User: The target is the immunity protein Imm1 from Actinomycetes, or possibly one domain of it. Where does this 77-residue minibinder sit on it?

Target sequence: MQALSSGEDVMWTAGGAWRADGEDLADGEVDAWLGGISAALNDCGVELHLATVTGPFDEDSAGYALAVNGTPRYLYMYAADEPKVPATEDPWMECSIAPAAEVNRLLEVAGSSRRLALFWPGGNDGFSVLGEESVLRRAGERGLTSGSWDCVIP

Starting binder: RRRRRFRLLTREERREIFERAKEELEEMGYENVRIDDEGYFLLFEKDGEKYFALIERENEVSVNHNGDIVAYIPIPQ

Predicted starting complex, target first:
Amino acid sequence: MQALSSGEDVMWTAGGAWRADGEDLADGEVDAWLGGISAALNDCGVELHLATVTGPFDEDSAGYALAVNGTPRYLYMYAADEPKVPATEDPWMECSIAPAAEVNRLLEVAGSSRRLALFWPGGNDGFSVLGEESVLRRAGERGLTSGSWDCVIP
Amino acid sequence: RRRRRFRLLTREERREIFERAKEELEEMGYENVRIDDEGYFLLFEKDGEKYFALIERENEVSVNHNGDIVAYIPIPQ
């Protein structure tokens, strides 16, 4: 662990933060990302079950689709005439937002006050944080006011 | 001749395939068979268990249960 970075790495992993690099997510890593949060979600009353319906590079794939607790969704589709080219302008953002929104729906159904928030300090280098909604909203407001990071609680 | 899009069908083409798949699934005892809001999956249930299907080919769907493909069902024309 580096001096400042290693403290942050431990806090991010053990303290409810997980890396969510949009390029990696759009390349098929959403299930690994959410799988890494699974134990913490279980502590909040959410038992997470994930299945990759079709990976973005699977043969004859129409796009990237994931099932969360038995509910399938395309995170993105390929363009009609261009296989392996996402139809959306921002597959990195879509692969972050939609899965986090589904996690937050599950947390709401479980009666938890905790939410999964997405933070971007720059580019597509994002991370997610599981925490109390009011704390996350204040952190997001601080980042927006200071110009230091963007935040979404989907 | 240009190749068609791989499994990218129009919404209406998917609906037509799913309507026929629904008939097959209902004959097999599945219930509450409906197309999802986006029109890409067929959602259904049996004995309290959740299932979904997606189109593999114009005449075939795969059935998913608990993260596994449990069947491939041909769709008659």

Model: The site spans target strands bearing V53, A67, P72, Y74 and M77, and target loops bearing D60, A62, G70 and A80. The binder meets it with loop residues F6, L8, Y40 and F41, with L43 on its first strand, and with K50, F52 and L54 on its second. All structures and binding effects here are computed, not measured. From here on, residues belong to the binder unless marked as the target's.

User: What does R7->F do?

Model: Predicted binding is about unchanged, so the starting design remains the running best. The loop arginine has no stable partner, whereas phenylalanine rests against target A62 and A80. Extra contact does not necessarily make a better design.

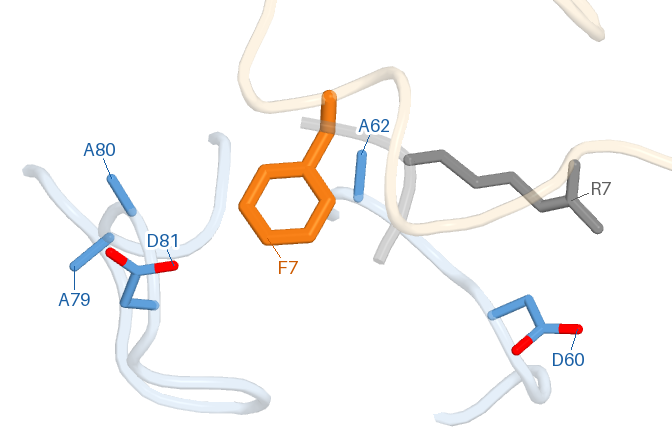
R7->F near target D60, A62 and A80, with the old side chain gray, the new one orange and target residues blue. The close-ups each come from a single predicted structure, whose polar contacts are dashed; the text counts only contacts that most of the models share.

User: What about E24->I with R57->Y?

Model: This candidate is a better predicted binder and becomes the running best. Neither position 24, in the first helix, nor 57, on the second strand, holds a steady target contact before or after. The binder shifts, however: R5 reaches target D60 and F6 meets target Y74 and M77, while L8 loosens from target A80. That repositioning may explain the gain, which cannot be assigned to either edit alone.

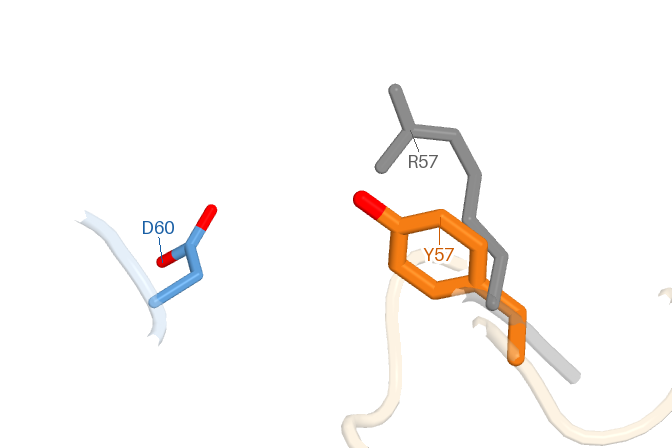
R57->Y beside target D60.

User: How do L8->M and K50->Q fare?

Model: They are expected to hurt and are not kept. Position 8 merely trades a faint contact with target A80 for one with target A62. K50 hydrogen-bonds to target T71 and the backbone of target N69, and lies against target G70. The shorter, neutral glutamine loses all of this, which may account for the decline.

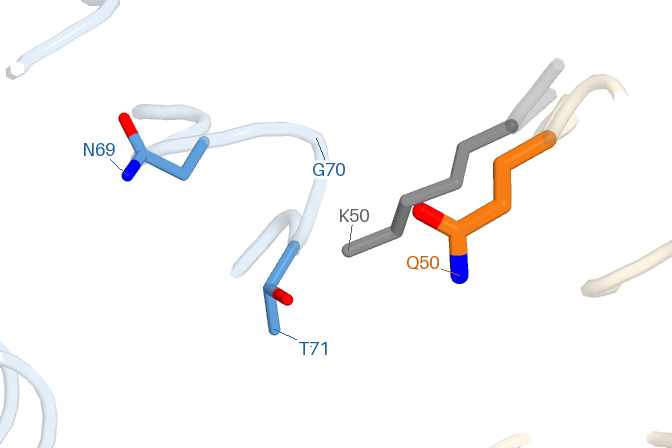
K50->Q beside target N69, G70 and T71.

User: And L8->M with F41->M?

Model: That is a far poorer predicted binder, so both edits are dropped. The candidate cannot be placed reliably on the target. In the running best, L8 only grazes the surface, while F41 covers target P72, R73 and Y74. Exchanging that flat ring for a flexible chain is the likelier cause, though it is not isolated here.

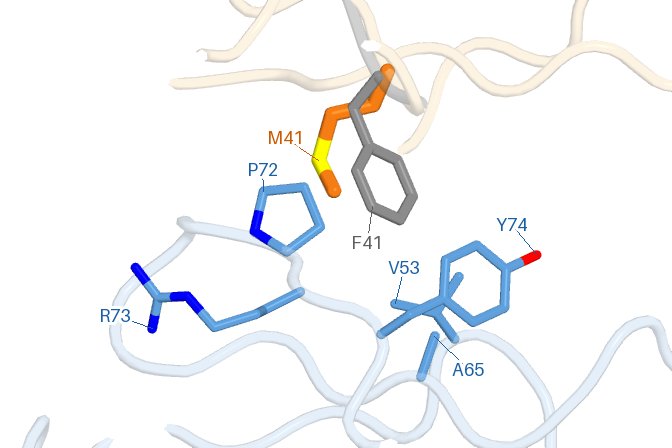
F41->M overlaid on the earlier pose, with target P72, R73 and Y74.

User: What happens with R5->L and F52->V?

Model: The pair is expected to hurt greatly and is discarded. Beforehand, loop residue R5 touches target D60 and F52 spans target V53, A67 and P72; afterwards, no dependable arrangement emerges. Valine is hydrophobic too, but plausibly too small to cover that nonpolar patch.

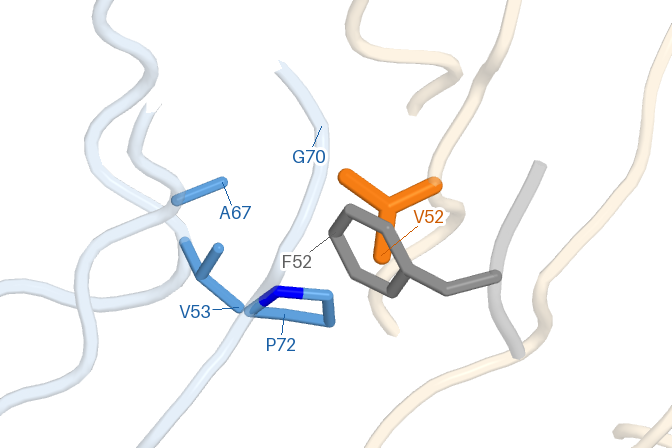
F52->V with target V53, A67, G70 and P72.

User: Suppose R5->L comes with L43->F instead?

Model: This gives a much poorer predicted binder, and the running best stands. L43 normally sits against target P72, and a bulkier ring might crowd that spot. The candidate's placement is too uncertain to show this, and R5->L could share the blame.

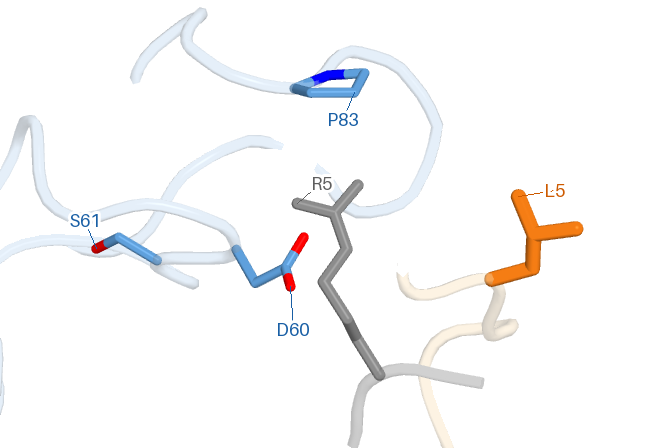
R5->L overlaid on the earlier pose, with target D60, S61 and P83.

User: What of R5->M and K50->G?

Model: These edits are expected to hurt, so neither is carried forward. Methionine gives up the contact with target D60, and glycine, lacking a side chain, loses lysine's contacts with target N69, G70 and T71. The binder also moves: F6 leaves target Y74 and M77 for target D60, and L8 returns to target A80. Glycine may additionally loosen the strand.

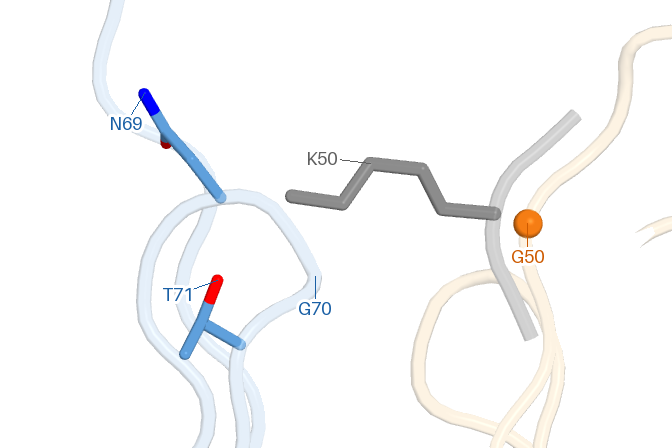
K50->G beside target N69, G70 and T71.

User: What if the neighboring aromatics swap, Y40->F and F41->Y?

Model: The swap yields a far poorer predicted binder and is set aside. Y40 ordinarily lies on target Y74 and M77, and F41 on target P72, R73 and Y74, but the candidate has no trustworthy pose. Chemically, only a hydroxyl moves between rings. Burying it at 41 without a hydrogen-bond partner could be costly, although either edit may contribute.

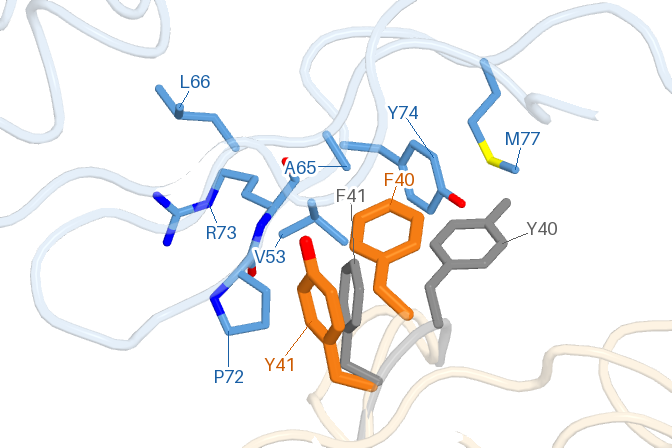
Y40->F and F41->Y overlaid on the earlier pose, with target P72, R73, Y74 and M77.

User: How does F52->N do alone?

Model: It is expected to hurt severely, and F52 stays. With asparagine replacing the ring over target V53, A67 and P72, the binder finds no convincing position. This single edit shows that the position matters, presumably because a small polar amide is a poor match for a hydrophobic surface.

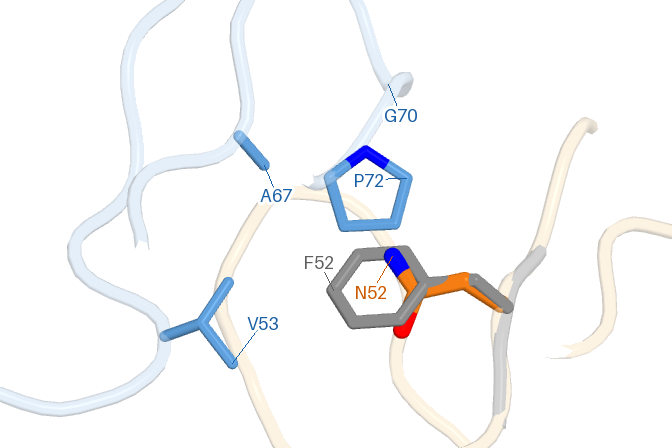
F52->N overlaid on the earlier pose, with target V53, A67 and P72.

User: What comes of R5->A with E58->D?

Model: Together they are expected to help, and both enter the running best. Alanine loses arginine's contact with target D60, while loop position 58 has no steady partner with either acid. The contacts do not explain the gain, but they suggest that R5 is dispensable.

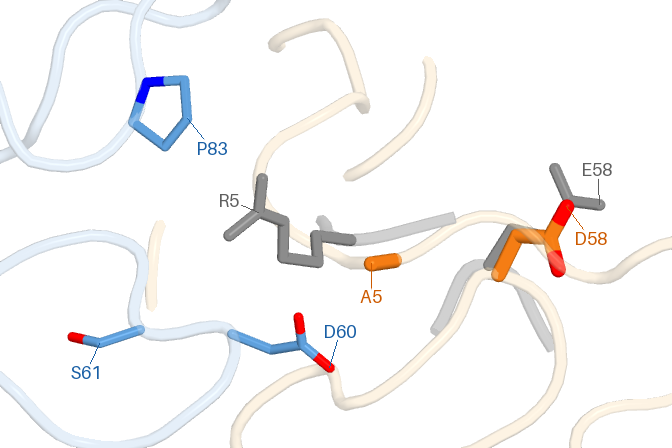
R5->A and E58->D with target D60, S61 and P83.

User: And F6->Y?

Model: Tyrosine makes a poorer predicted binder, so the edit is not kept. In the running best, F6 touches target A62, Y74 and M77, of which Y6 retains only A62. The added hydroxyl probably fits badly against this largely nonpolar patch.

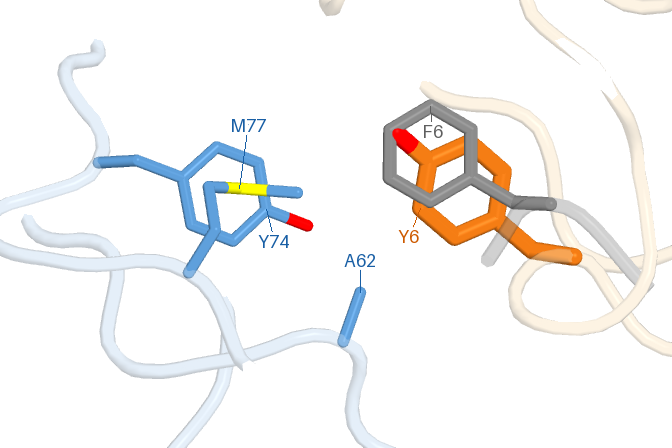
F6->Y with target A62, Y74 and M77.

User: What does L54->Q change?

Model: It is expected to help and joins the running best. Leucine lies against target V53, whereas glutamine lightly brushes target V53, T54 and Y74. An amide may suit the nearby threonine and tyrosine hydroxyls, though no steady hydrogen bond appears in this candidate.

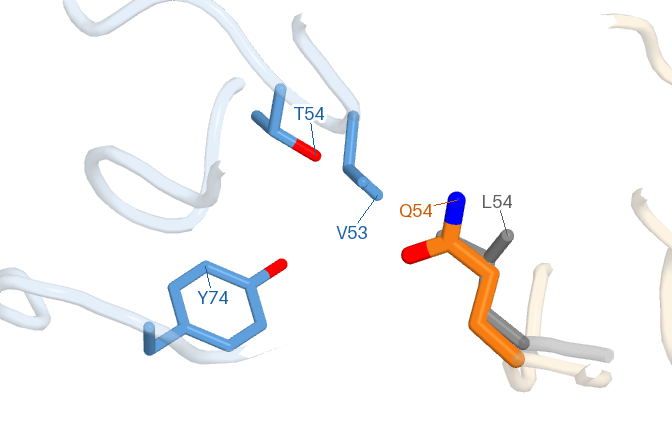
L54->Q with target V53, T54 and Y74.

User: How about Y40->L and K50->L?

Model: The candidate is a comparable predicted binder, leaving the running best as it is. L40 keeps tyrosine's contacts with target Y74 and M77. L50 loses the hydrogen bonds but still rests on target G70, unlike glutamine or glycine. Packing there may therefore matter more than hydrogen bonding, or a gain at 40 may mask a loss at 50.

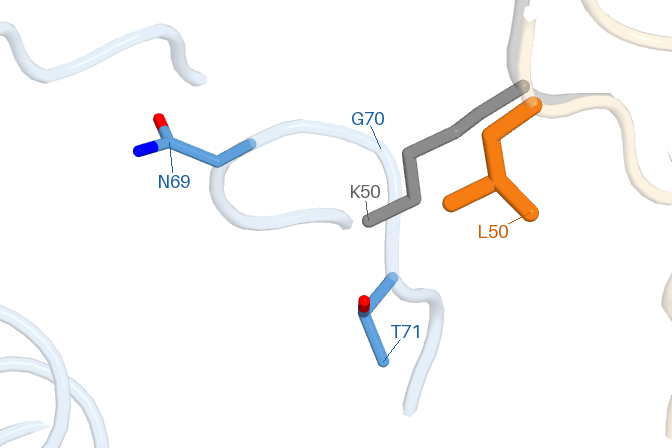
K50->L beside target N69, G70 and T71.

User: And Y40->L paired with N64->H?

Model: This is a better predicted binder and the new running best. L40 again covers target Y74 and M77, so those contacts need no ring. On the third strand, H64 just reaches target V53, where asparagine has no lasting contact. Elsewhere, Q54 gains hydrogen bonds to target T54 and Y74, while F41 loses a contact with target V53. The new bonds may drive the gain, but neither edit is tested alone.

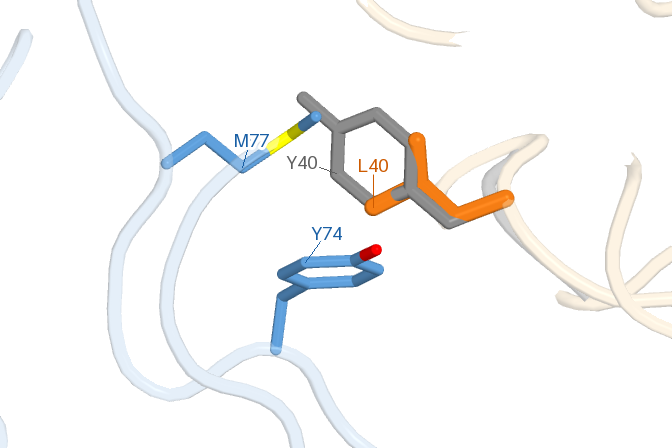
Y40->L with target Y74 and M77.

User: What follows from K50->P and F52->M?

Model: They are expected to hurt badly, and both are rejected. The contacts of K50 around target G70 and of F52 with target V53, A67 and P72 give way to an unresolved pose. Proline lacks a backbone amide hydrogen and could disrupt the strand, while methionine lacks phenylalanine's flat face. Either might be responsible.

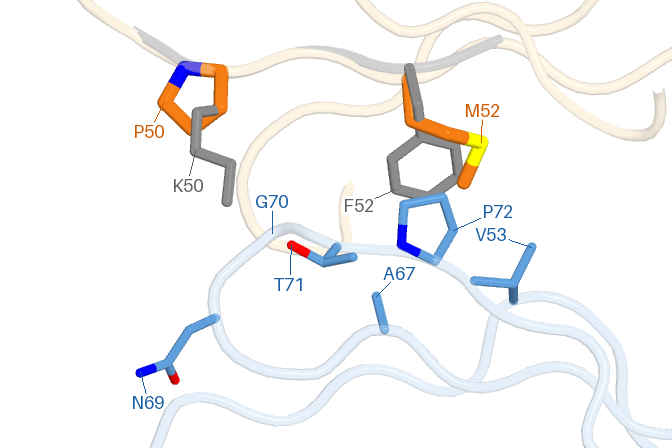
K50->P and F52->M overlaid on the earlier pose, with target V53, A67, N69, G70, T71 and P72.

User: How do F6->L and N66->D turn out?

Model: The result is a better predicted binder, which takes over as the running best. L6 preserves the contacts that F6 has at this stage, with target A62 and Y74, and Q54 now also nestles against target Y74. Loop position 66 has no stable target contact either way. Leucine evidently suffices at 6, but the credit belongs to the pair.

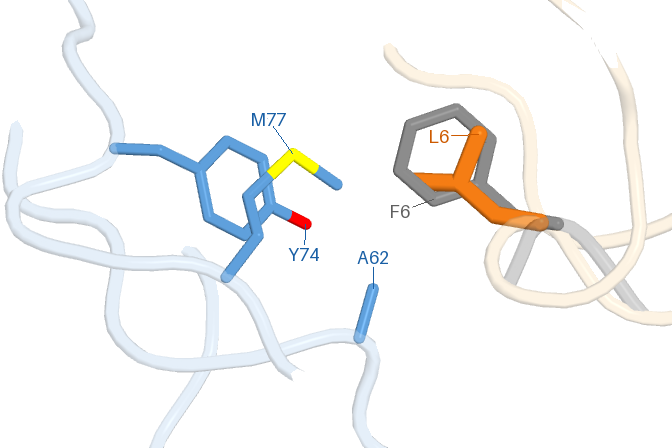
F6->L with target A62, Y74 and M77.

User: What about L6->V with Y57->H?

Model: That combination is expected to hurt substantially and is not adopted. Valine keeps target A62 but loses target Y74, probably because it is shorter. Neighboring R7 also loses its contact with target A62, and H57 lacks tyrosine's glancing touch on target D60. Looser packing around position 6 is a plausible cause, though histidine may contribute.

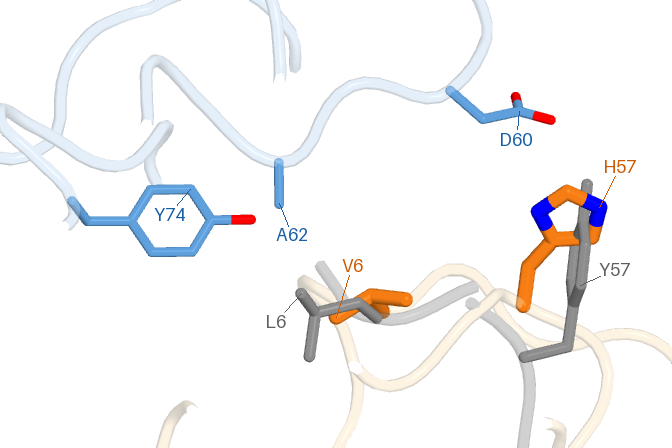
L6->V and Y57->H with target D60, A62 and Y74.

User: Which design is best overall?

Model: It is the one carrying R5->A, F6->L, E24->I, Y40->L, L54->Q, R57->Y, E58->D, N64->H and N66->D. It is a far better predicted binder than the start, with a confidently modelled interface.

Final binder: RRRRALRLLTREERREIFERAKEILEEMGYENVRIDDEGLFLLFEKDGEKYFAQIEYDNEVSVHHDGDIVAYIPIPQ

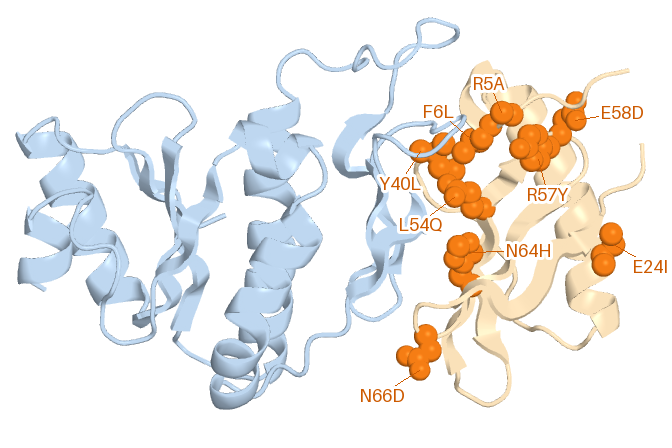
The whole final complex, with the target pale blue, the binder pale orange and side chains that differ from the start as orange spheres.

User: What does this target want from a binder?

Model: The predictions favor a hydrophobic center around target P72, made of F41, L43 and F52. The evidence is clearest for phenylalanine at 52, since 41 and 43 change only in paired edits. Beside this center, leucine serves at 6, bridging target A62 and Y74, and at 40, covering target Y74 and M77, while R7 adds contact with target A62.

At the polar edges, the predictions favor glutamine at 54, which can hydrogen-bond to target T54 and Y74. Position 50 appears to need a side chain that reaches target G70, with lysine also bonding to target N69 and T71.

They disfavor asparagine at 52 and tyrosine at 6. With less certainty, because the edits come in pairs, they also argue against valine or methionine at 52, methionine or tyrosine at 41, phenylalanine at 43, valine at 6, and glutamine, glycine or proline at 50.